# Side-chain replacements in a minibinder designed against sirohydrochlorin cobaltochelatase

The target was a bacterial sirohydrochlorin cobaltochelatase, or possibly one domain of it. Its modelled binding site combined a largely hydrophobic helical surface near the C-terminus with neighboring loops bearing basic, polar and nonpolar residues.

Target sequence: MKKSLLVVAHGSRRQASNDEVRALTERVRAESNERFAAIECAFLELAEPSIPDGLERLIADGAAHITVLPYFLAAGRHVIEDIPEEVSTTQSKHPDVHIEIAPYLGTSETMPRLLLTMLADSAATSV

Starting minibinder of 84 residues: SDEEEAYSAMLDAMFNETTSLLRRAANTDSIEELKKILKELEKLEDKVEKILRDDGESENLFGFVTIAIKAVQMKISELEAAQQ

Predicted starting complex, target first:
């Protein structure tokens, strides 16, 4: 059974930043090759949809398994407390749906190496 | 607003400074230079912490600096291990 994905960001007063998260989510959807039944984004604050609204929409569309991916580079109060609390509230309303929270993006062990690789002089001349 | 534009410009400048430090780190195998870069990143982390707000832009910058520190630490560790 395919999982649905909810990419969760903090939300920003700068709407251009929120639109970047939405655009990233669309790119993830385009690259998924149908590995996910649905891919949506949601925001903890300052932007729509909210996390509960994003989860409810996926559930209303038939999702039985949802993975929440926190789009955060650092673990602060939101990653540790707020996102789990909001997910738990929706989970309690839908006991037949499985909602899990993936590790936040910044935990990837490849991230430090990715940064160094991206910034190395990859075009260093052979001279 | 003017206040929001100034704040965003400050975040952009700190992002660019972090990127410059990472570029220096990516292009050296000197453990001594990497330790200098690490100290500069730690100072930058303190500056970012002072301007943190409860919004995604400043939190993402802080996370970026934190990961940059981990990246430089990782490279130092790999170079030290290679000397054994």
């Amino acid at each position: 059974m395919k999982k649905s994905l909810l990419v969760v960001a903090h939300g920003s007063r700068r709407q251009a930043s929120n639109d970047e998260v939405r655009a990233l989510t669309e790119r993830v959807r385009a690259e998924s090759n149908e590995r996910f039944a649905a891919i949506e984004c949601a925001f903890l604050e300052l932007a729509e949809p909210s996390i509960p609204d994003g989860l409810e929409r996926l559930i209303a569309d038939g999702a039985a398994h949802i993975t929440v991916l926190p789009y955060f580079l650092a673990a602060g109060r939101h990653v540790i407390e707020d996102i789990p609390e909001e997910v738990s509230t929706t989970q309690s309303k839908h006991p037949d749906v499985h909602i899990e929270i993936a590790p936040y993006l910044g935990t990837s062990e490849t991230m430090p190496r990715l940064l160094l690789t991206m910034l190395a002089d990859s075009a260093a001349t052979s001279v | 607003s003017d206040e929001e534009e100034a704040y965003s410009a400050m975040l952009d400048a700190m992002f660019n400074e972090t990127t410059s430090l990472l570029r220096r780190a990516a292009n050296t195998d000197s453990i001594e230079e990497l330790k200098k870069i690490l100290k500069e990143l730690e100072k930058l982390e303190d500056k970012v912490e002072k301007i943190l707000r409860d919004d995604g832009e400043s939190e993402n910058l802080f996370g970026f600096v934190t990961i940059a520190i981990k990246a430089v630490q990782m490279k130092i560790s790999e170079l030290e291990a290679a000397q054994q």

All structures and effects on binding described here came from computation, and none was measured.

In the starting model, binder helices 1 and 3 lay against target Pro112, Leu115, Leu116 and Leu119, while binder Glu57 and Glu78 formed salt bridges with target Arg14 and Arg113, respectively. Each mutant was made from the best binder so far, called the current lead, and compared with it.

## The binder loop and the start of helix 3

The replacement p.Asp54Tyr was predicted to be harmless but brought no gain, so it was not kept. In the binder loop, Asp54 had hydrogen-bonded to target His78, whereas the tyrosine rested against target Arg77. The new contact may have offset the lost one.

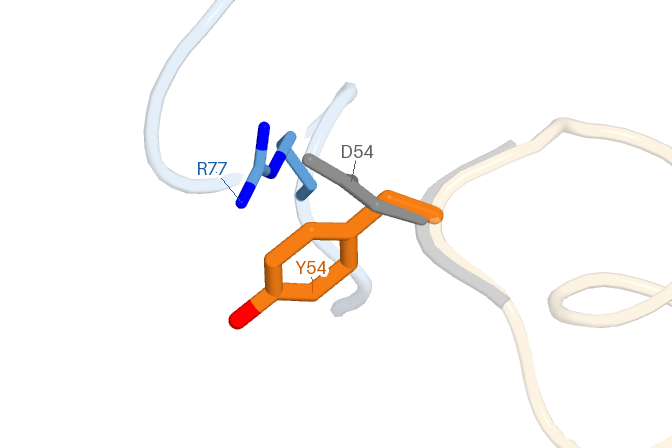
The p.Asp54Tyr site near target Arg77, with the old binder laid onto the new pose, the old side chain in gray, the new one in orange and the target in blue. Throughout, dashed lines are the polar contacts of just the one model drawn; the discussion ignores those that don't recur across predictions.

With p.Glu57Trp, predicted binding was essentially unchanged, and the starting design remained the current lead. Tryptophan in helix 3 gave up the salt bridge to target Arg14 but still lay against it, suggesting that aromatic packing could stand in for charge pairing.

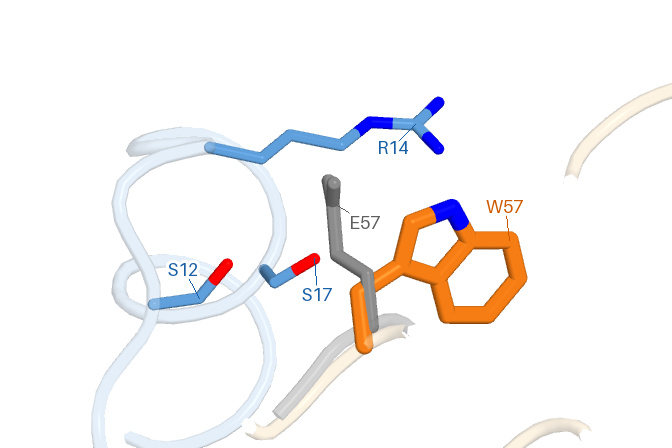
The p.Glu57Trp site with target Ser12, Arg14 and Ser17.

## The helical face and its margins

The mutant p.Asp55Trp/p.Glu59Leu/p.Ile67Trp was strongly disfavored by the calculation and could not be placed reliably on the target. Binder Asp55 and Glu59 had only grazed the surface around target His10, but Ile67 in helix 3 had nestled among target Leu73, Met111, Pro112 and Leu115. Tryptophan may have been too large there, although its effect was not isolated.

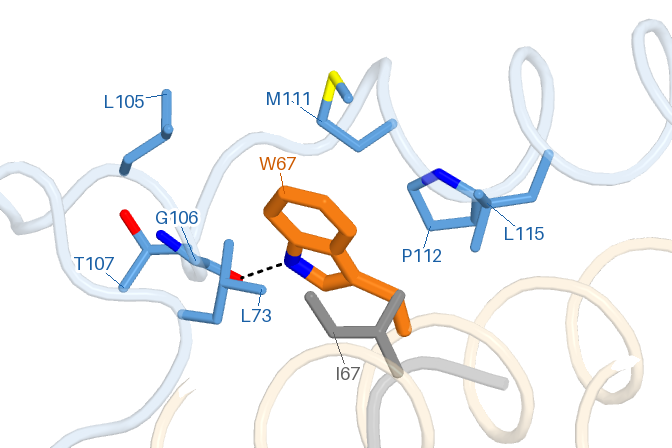
The p.Ile67Trp site with target Leu73, Met111, Pro112 and Leu115.

Predicted binding was much weaker for p.Phe64Ile/p.Glu78Gln, which gave no dependable model of the complex. On binder helix 3, Phe64 had contacted target Leu115 and Glu78 had paired with target Arg113. Altered hydrophobic shape, loss of charge or both could have been responsible.

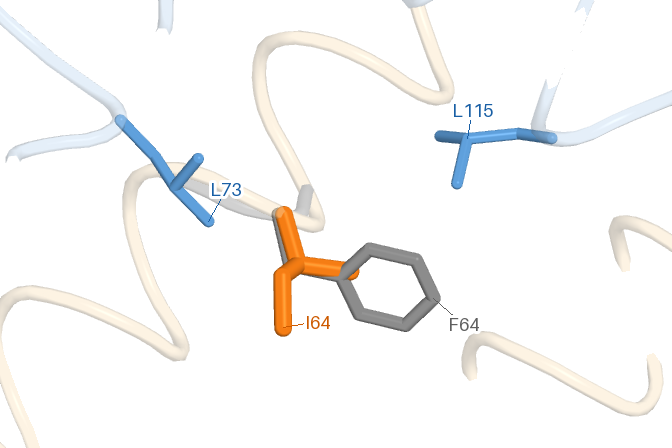
The p.Phe64Ile site with target Leu73 and Leu115.

On helix 1, p.Ser8Asp/p.Arg23Glu/p.Ala26Gly gave a far poorer predicted binder whose placement was uncertain. Binder Ser8 had scarcely reached target Arg14, while Arg23 had leaned on target Leu119 and Ala26 had fitted against target Leu116, Leu119 and Ala120. Glycine removes that methyl group and tends to destabilize helices, making it one plausible contributor.

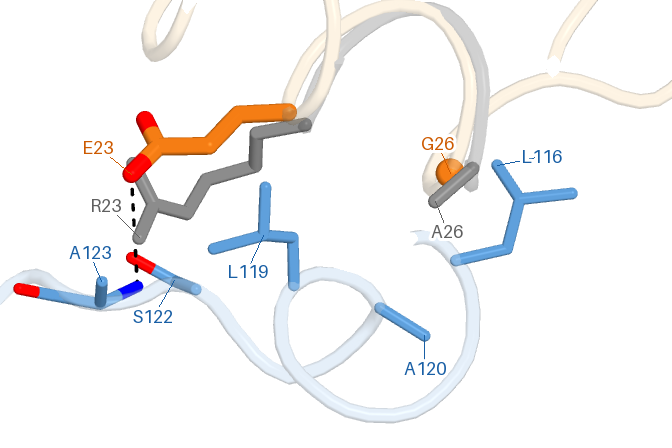
The p.Ala26Gly and p.Arg23Glu sites with target Leu116, Leu119 and Ala120.

The combination p.Thr19Ser/p.Asp54Ile/p.Glu57Asp was predicted to be harmful. Serine in helix 1 kept little of threonine's contact with target Leu119, and isoleucine met target His78 without the former hydrogen bond. The shorter binder Asp57 hydrogen-bonded to target Ser12 instead of pairing with target Arg14. Since positions 54 and 57 had each tolerated a different replacement, no single loss could be blamed.

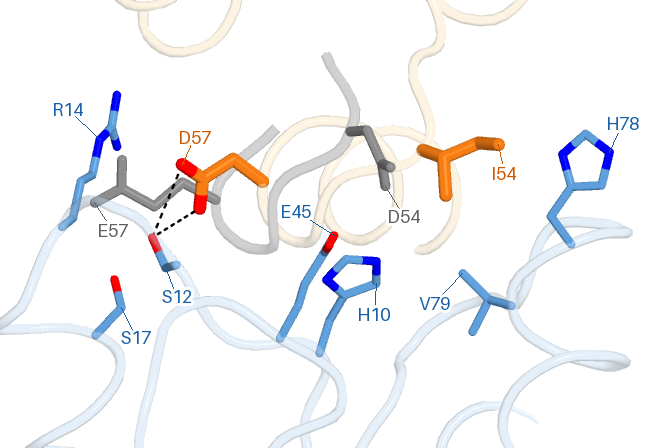
The p.Asp54Ile and p.Glu57Asp sites with target His10, Ser12, Arg14 and His78.

The helix 3 mutant p.Phe64Tyr/p.Met74Ile/p.Lys75Arg was disfavored by the calculation. Tyrosine maintained contact with target Leu115, but isoleucine reached only target Pro112, where methionine had also reached Arg113. Arginine retained little of lysine's contact with target Leu116, and binder Arg23 parted from target Leu119. Thinner packing along the target helix was a likely cause.

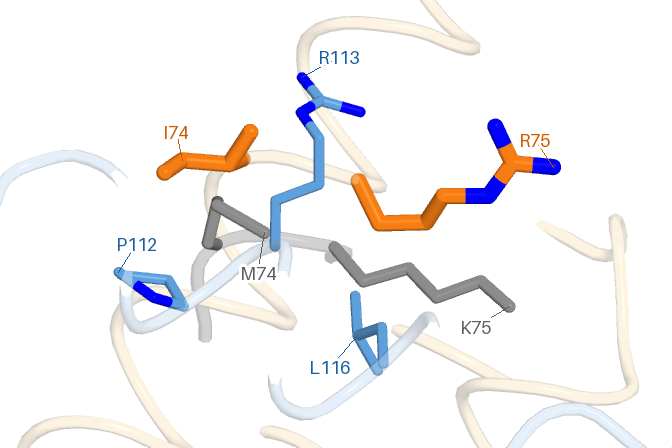
The p.Met74Ile and p.Lys75Arg sites with target Pro112, Arg113 and Leu116.

For p.Ala26Tyr/p.Gly63Leu, predicted binding was far weaker, and no trustworthy arrangement emerged. Binder Ala26 had sat directly against the target helix, and Gly63 in helix 3 had brushed target Leu73 and Ala74. Either position may have lacked room for a large side chain.

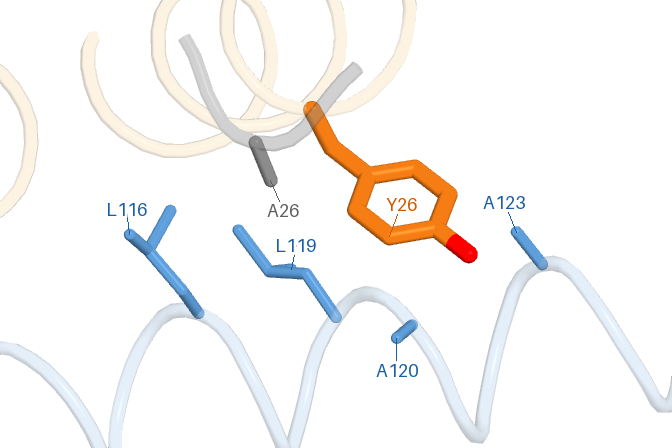
The p.Ala26Tyr site with target Leu116, Leu119 and Ala120.

The replacement p.Glu59Thr was favored by the calculation, and this mutant became the current lead. Early in helix 3, glutamate had made only glancing contact with target His10, Phe72 and His78, whereas threonine settled against target Ala74. A compact, uncharged side chain with a methyl group probably suited this small nonpolar surface.

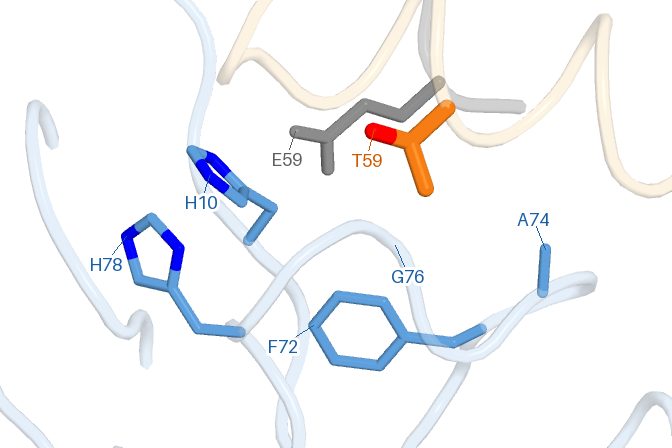
The p.Glu59Thr site with target His10, Phe72, Ala74 and His78.

In helix 1, p.Ala26Ser/p.Asn27Asp was predicted to be very harmful and left the binding geometry unresolved. Binder Asn27 had hydrogen-bonded to the backbone of target Leu119 and Asp121, and aspartate lacks its amide donor. Serine also brought a hydroxyl to alanine's hydrophobic niche, so either change could have mattered.

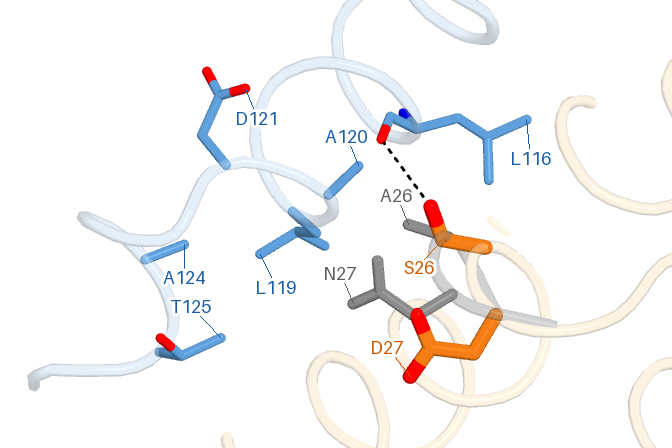
The p.Ala26Ser and p.Asn27Asp sites with target Leu116, Leu119, Ala120 and Asp121.

The loop mutant p.Asp55Tyr was a poorer predicted binder. Aspartate had only skimmed target His10 and tyrosine found no consistent partner, so the contacts did not explain the decline.

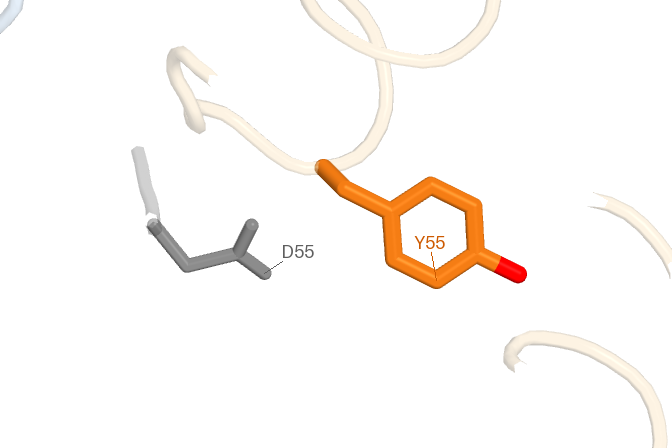
The p.Asp55Tyr site, with the old binder laid onto the new pose and no target residue near enough to draw.

The pair p.Ile67Phe/p.Glu78Lys was heavily disfavored by the calculation, with no reliable docked structure. Phenylalanine may have crowded the pocket that isoleucine had filled between target Leu73, Gly106, Met111, Pro112 and Leu115. Lysine, meanwhile, put a positive charge where glutamate had paired with target Arg113. Their effects could not be separated.

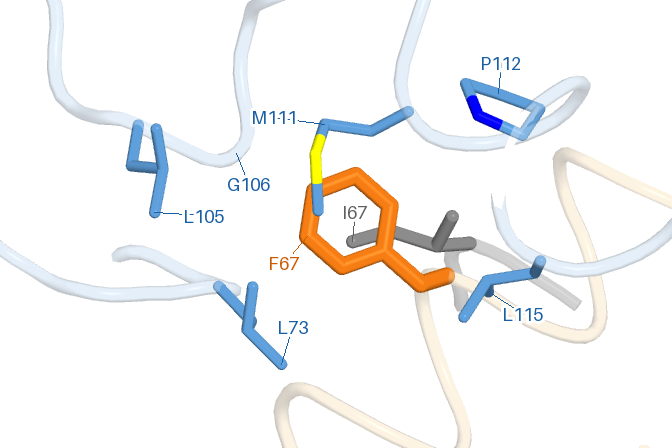
The p.Ile67Phe site with target Leu73, Gly106, Met111, Pro112 and Leu115.

With p.Gly56Lys/p.Glu78Asp, both in helix 3, predicted binding was much weaker. Glycine had lightly contacted target His10, and lysine added only marginal contacts with target Gly11, Ser12 and Ser17. Aspartate preserved the salt bridge to target Arg113. These contacts offered no clear reason for so large a drop.

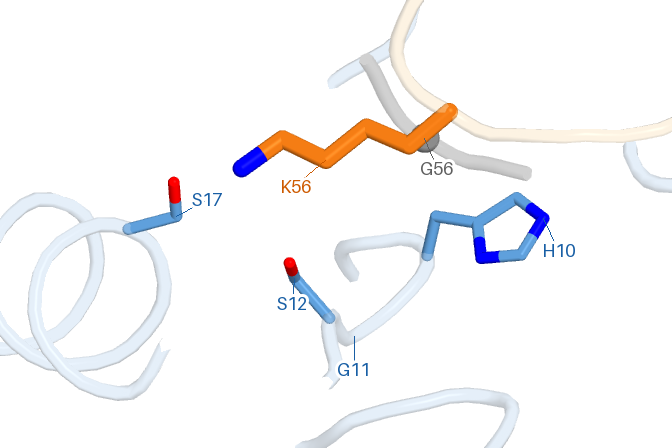
The p.Gly56Lys site with target His10, Gly11, Ser12 and Ser17.

## The target loops and the adjoining helical surface

The mutant p.Ser8Leu/p.Asn60Gln/p.Phe64Leu was a better predicted binder and became the current lead. In binder helix 1, Leu8 lay against target Arg14, to which serine had hydrogen-bonded. In helix 3, Asn60 had hardly reached target Phe72 and Leu73, but the longer glutamine hydrogen-bonded to the backbone of target Tyr71 and Leu73. Binder Leu64 kept the contact with target Leu115.

Elsewhere, binder Asp12 gained a salt bridge to target Arg14 and the backbone of binder Gly56 bonded to target His10, while binder Thr19 left target Leu119. The new polar contacts plausibly helped, but no replacement was tested alone.

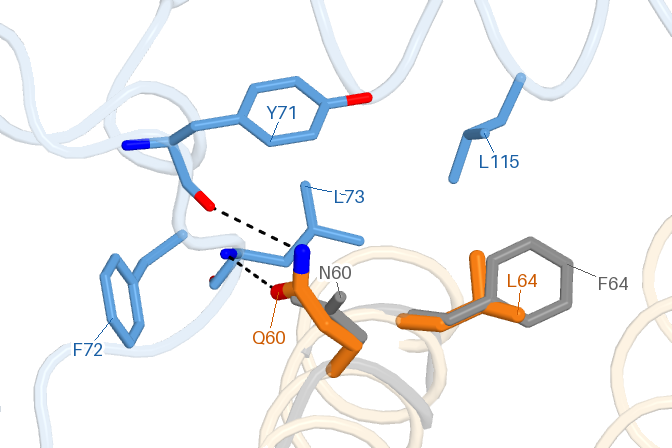
The p.Asn60Gln and p.Phe64Leu sites with target Tyr71, Phe72, Leu73 and Leu115.

The helix 1 replacement p.Asp12Glu was predicted to be harmful. Despite carrying the same charge, glutamate lost the salt bridge to target Arg14 and made no lasting contact. The pairing appeared to depend on side-chain length.

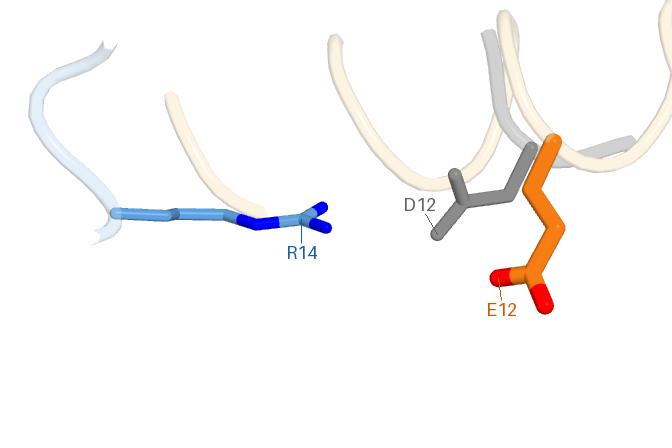
The p.Asp12Glu site with target Arg14.

Introducing p.Asn27Tyr gave a much poorer predicted binder. Asparagine had hydrogen-bonded to the backbone of target Leu119 and Asp121 and to the latter's side chain. Tyrosine engaged only target Ala120, through packing and a backbone hydrogen bond, and binder Ala26 lost contact with target Leu119. The small amide probably fitted this end of the target helix in a way the ring could not.

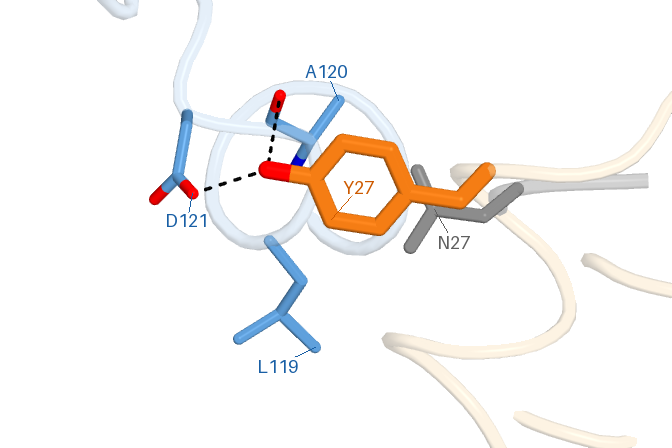
The p.Asn27Tyr site with target Leu119, Ala120 and Asp121.

The combination p.Leu8Val/p.Asp55Ser/p.Glu57Gln was strongly disfavored by the calculation. Valine lost leucine's contact with target Arg14, glutamine lost glutamate's hydrogen bond to target Ser12, and position 55 stayed peripheral. Salt bridges from binder Glu4 and Asp12 to target Arg13 and Arg14, respectively, also disappeared, as did the bond from binder Gln60 to target Tyr71. Together, the replacements seemed to loosen this whole end of the interface.

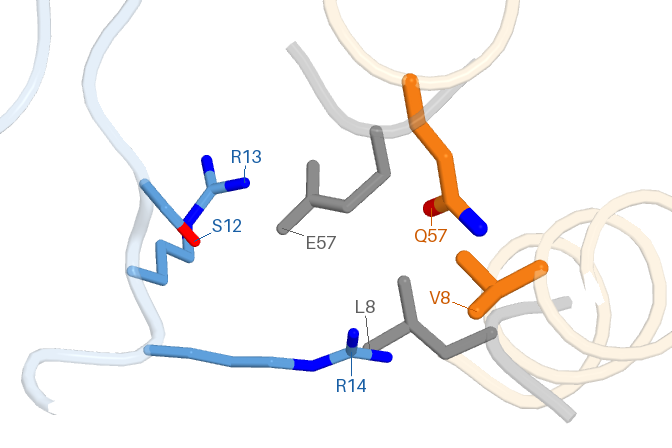
The p.Glu57Gln and p.Leu8Val sites with target Ser12, Arg13 and Arg14.

After p.Leu64Ile, predicted binding was weaker. Isoleucine kept the contact with target Leu115 and added target Leu73, but binder Gly56 lost its backbone hydrogen bond to target His10. Branching close to the backbone may have shifted helix 3, outweighing the extra packing.

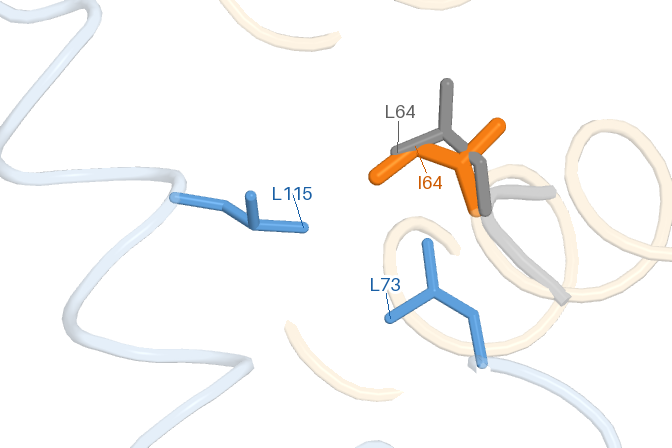
The p.Leu64Ile site with target Leu73 and Leu115.

The pair p.Leu8Phe/p.Leu64Phe was predicted to be helpful and was kept. Like the leucines before them, binder Phe8 lay against target Arg14 and the restored Phe64 against target Leu115. Binder Thr19 also regained its contact with target Leu119. The broader rings may have fitted these surfaces better, although neither could be credited separately.

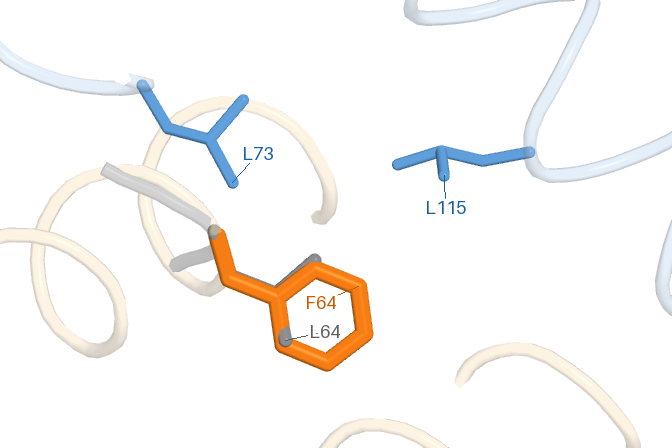
The p.Leu64Phe site with target Leu73 and Leu115.

## The interface as a whole

This last mutant was the best design overall, with a confidently modelled interface and much stronger predicted binding than the starting design. Its net changes were p.Ser8Phe/p.Glu59Thr/p.Asn60Gln.

Final binder sequence: SDEEEAYFAMLDAMFNETTSLLRRAANTDSIEELKKILKELEKLEDKVEKILRDDGESTQLFGFVTIAIKAVQMKISELEAAQQ

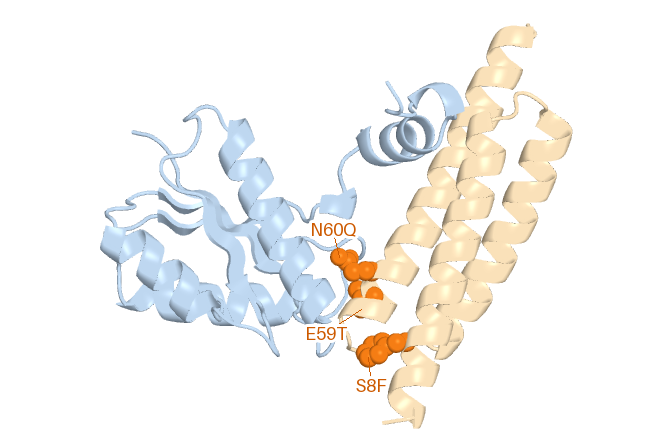
The final complex, with the target in pale blue, the binder in pale orange and side chains that differ from the start as orange spheres.

Against the target's Pro112 to Leu119 surface, the predictions favored close nonpolar packing from binder Thr19, Leu22, Ala26, Phe64, Ile67, Ala71 and Met74, supported by the long side chains of Arg23 and Lys75. At its borders, they favored asparagine at binder position 27 for the target backbone, and the best design retained binder Glu78 opposite target Arg113.

At the target loops, the preferred binder combined a compact Thr59 against target Ala74 with a Gln60 long enough to reach the backbone of target Tyr71 and Leu73. It met target Arg13 with an acid, Glu4, and surrounded target Arg14 with an aromatic Phe8 and acidic Asp12 and Glu57.

Single replacements argued against glutamate at binder position 12, tyrosine at 27 or 55, and isoleucine at 64. With less certainty, because these came in combinations, the predictions also discouraged replacing binder Ala26, enlarging Gly56 or Gly63, placing an aromatic ring at 67, and removing or reversing the charge at 78.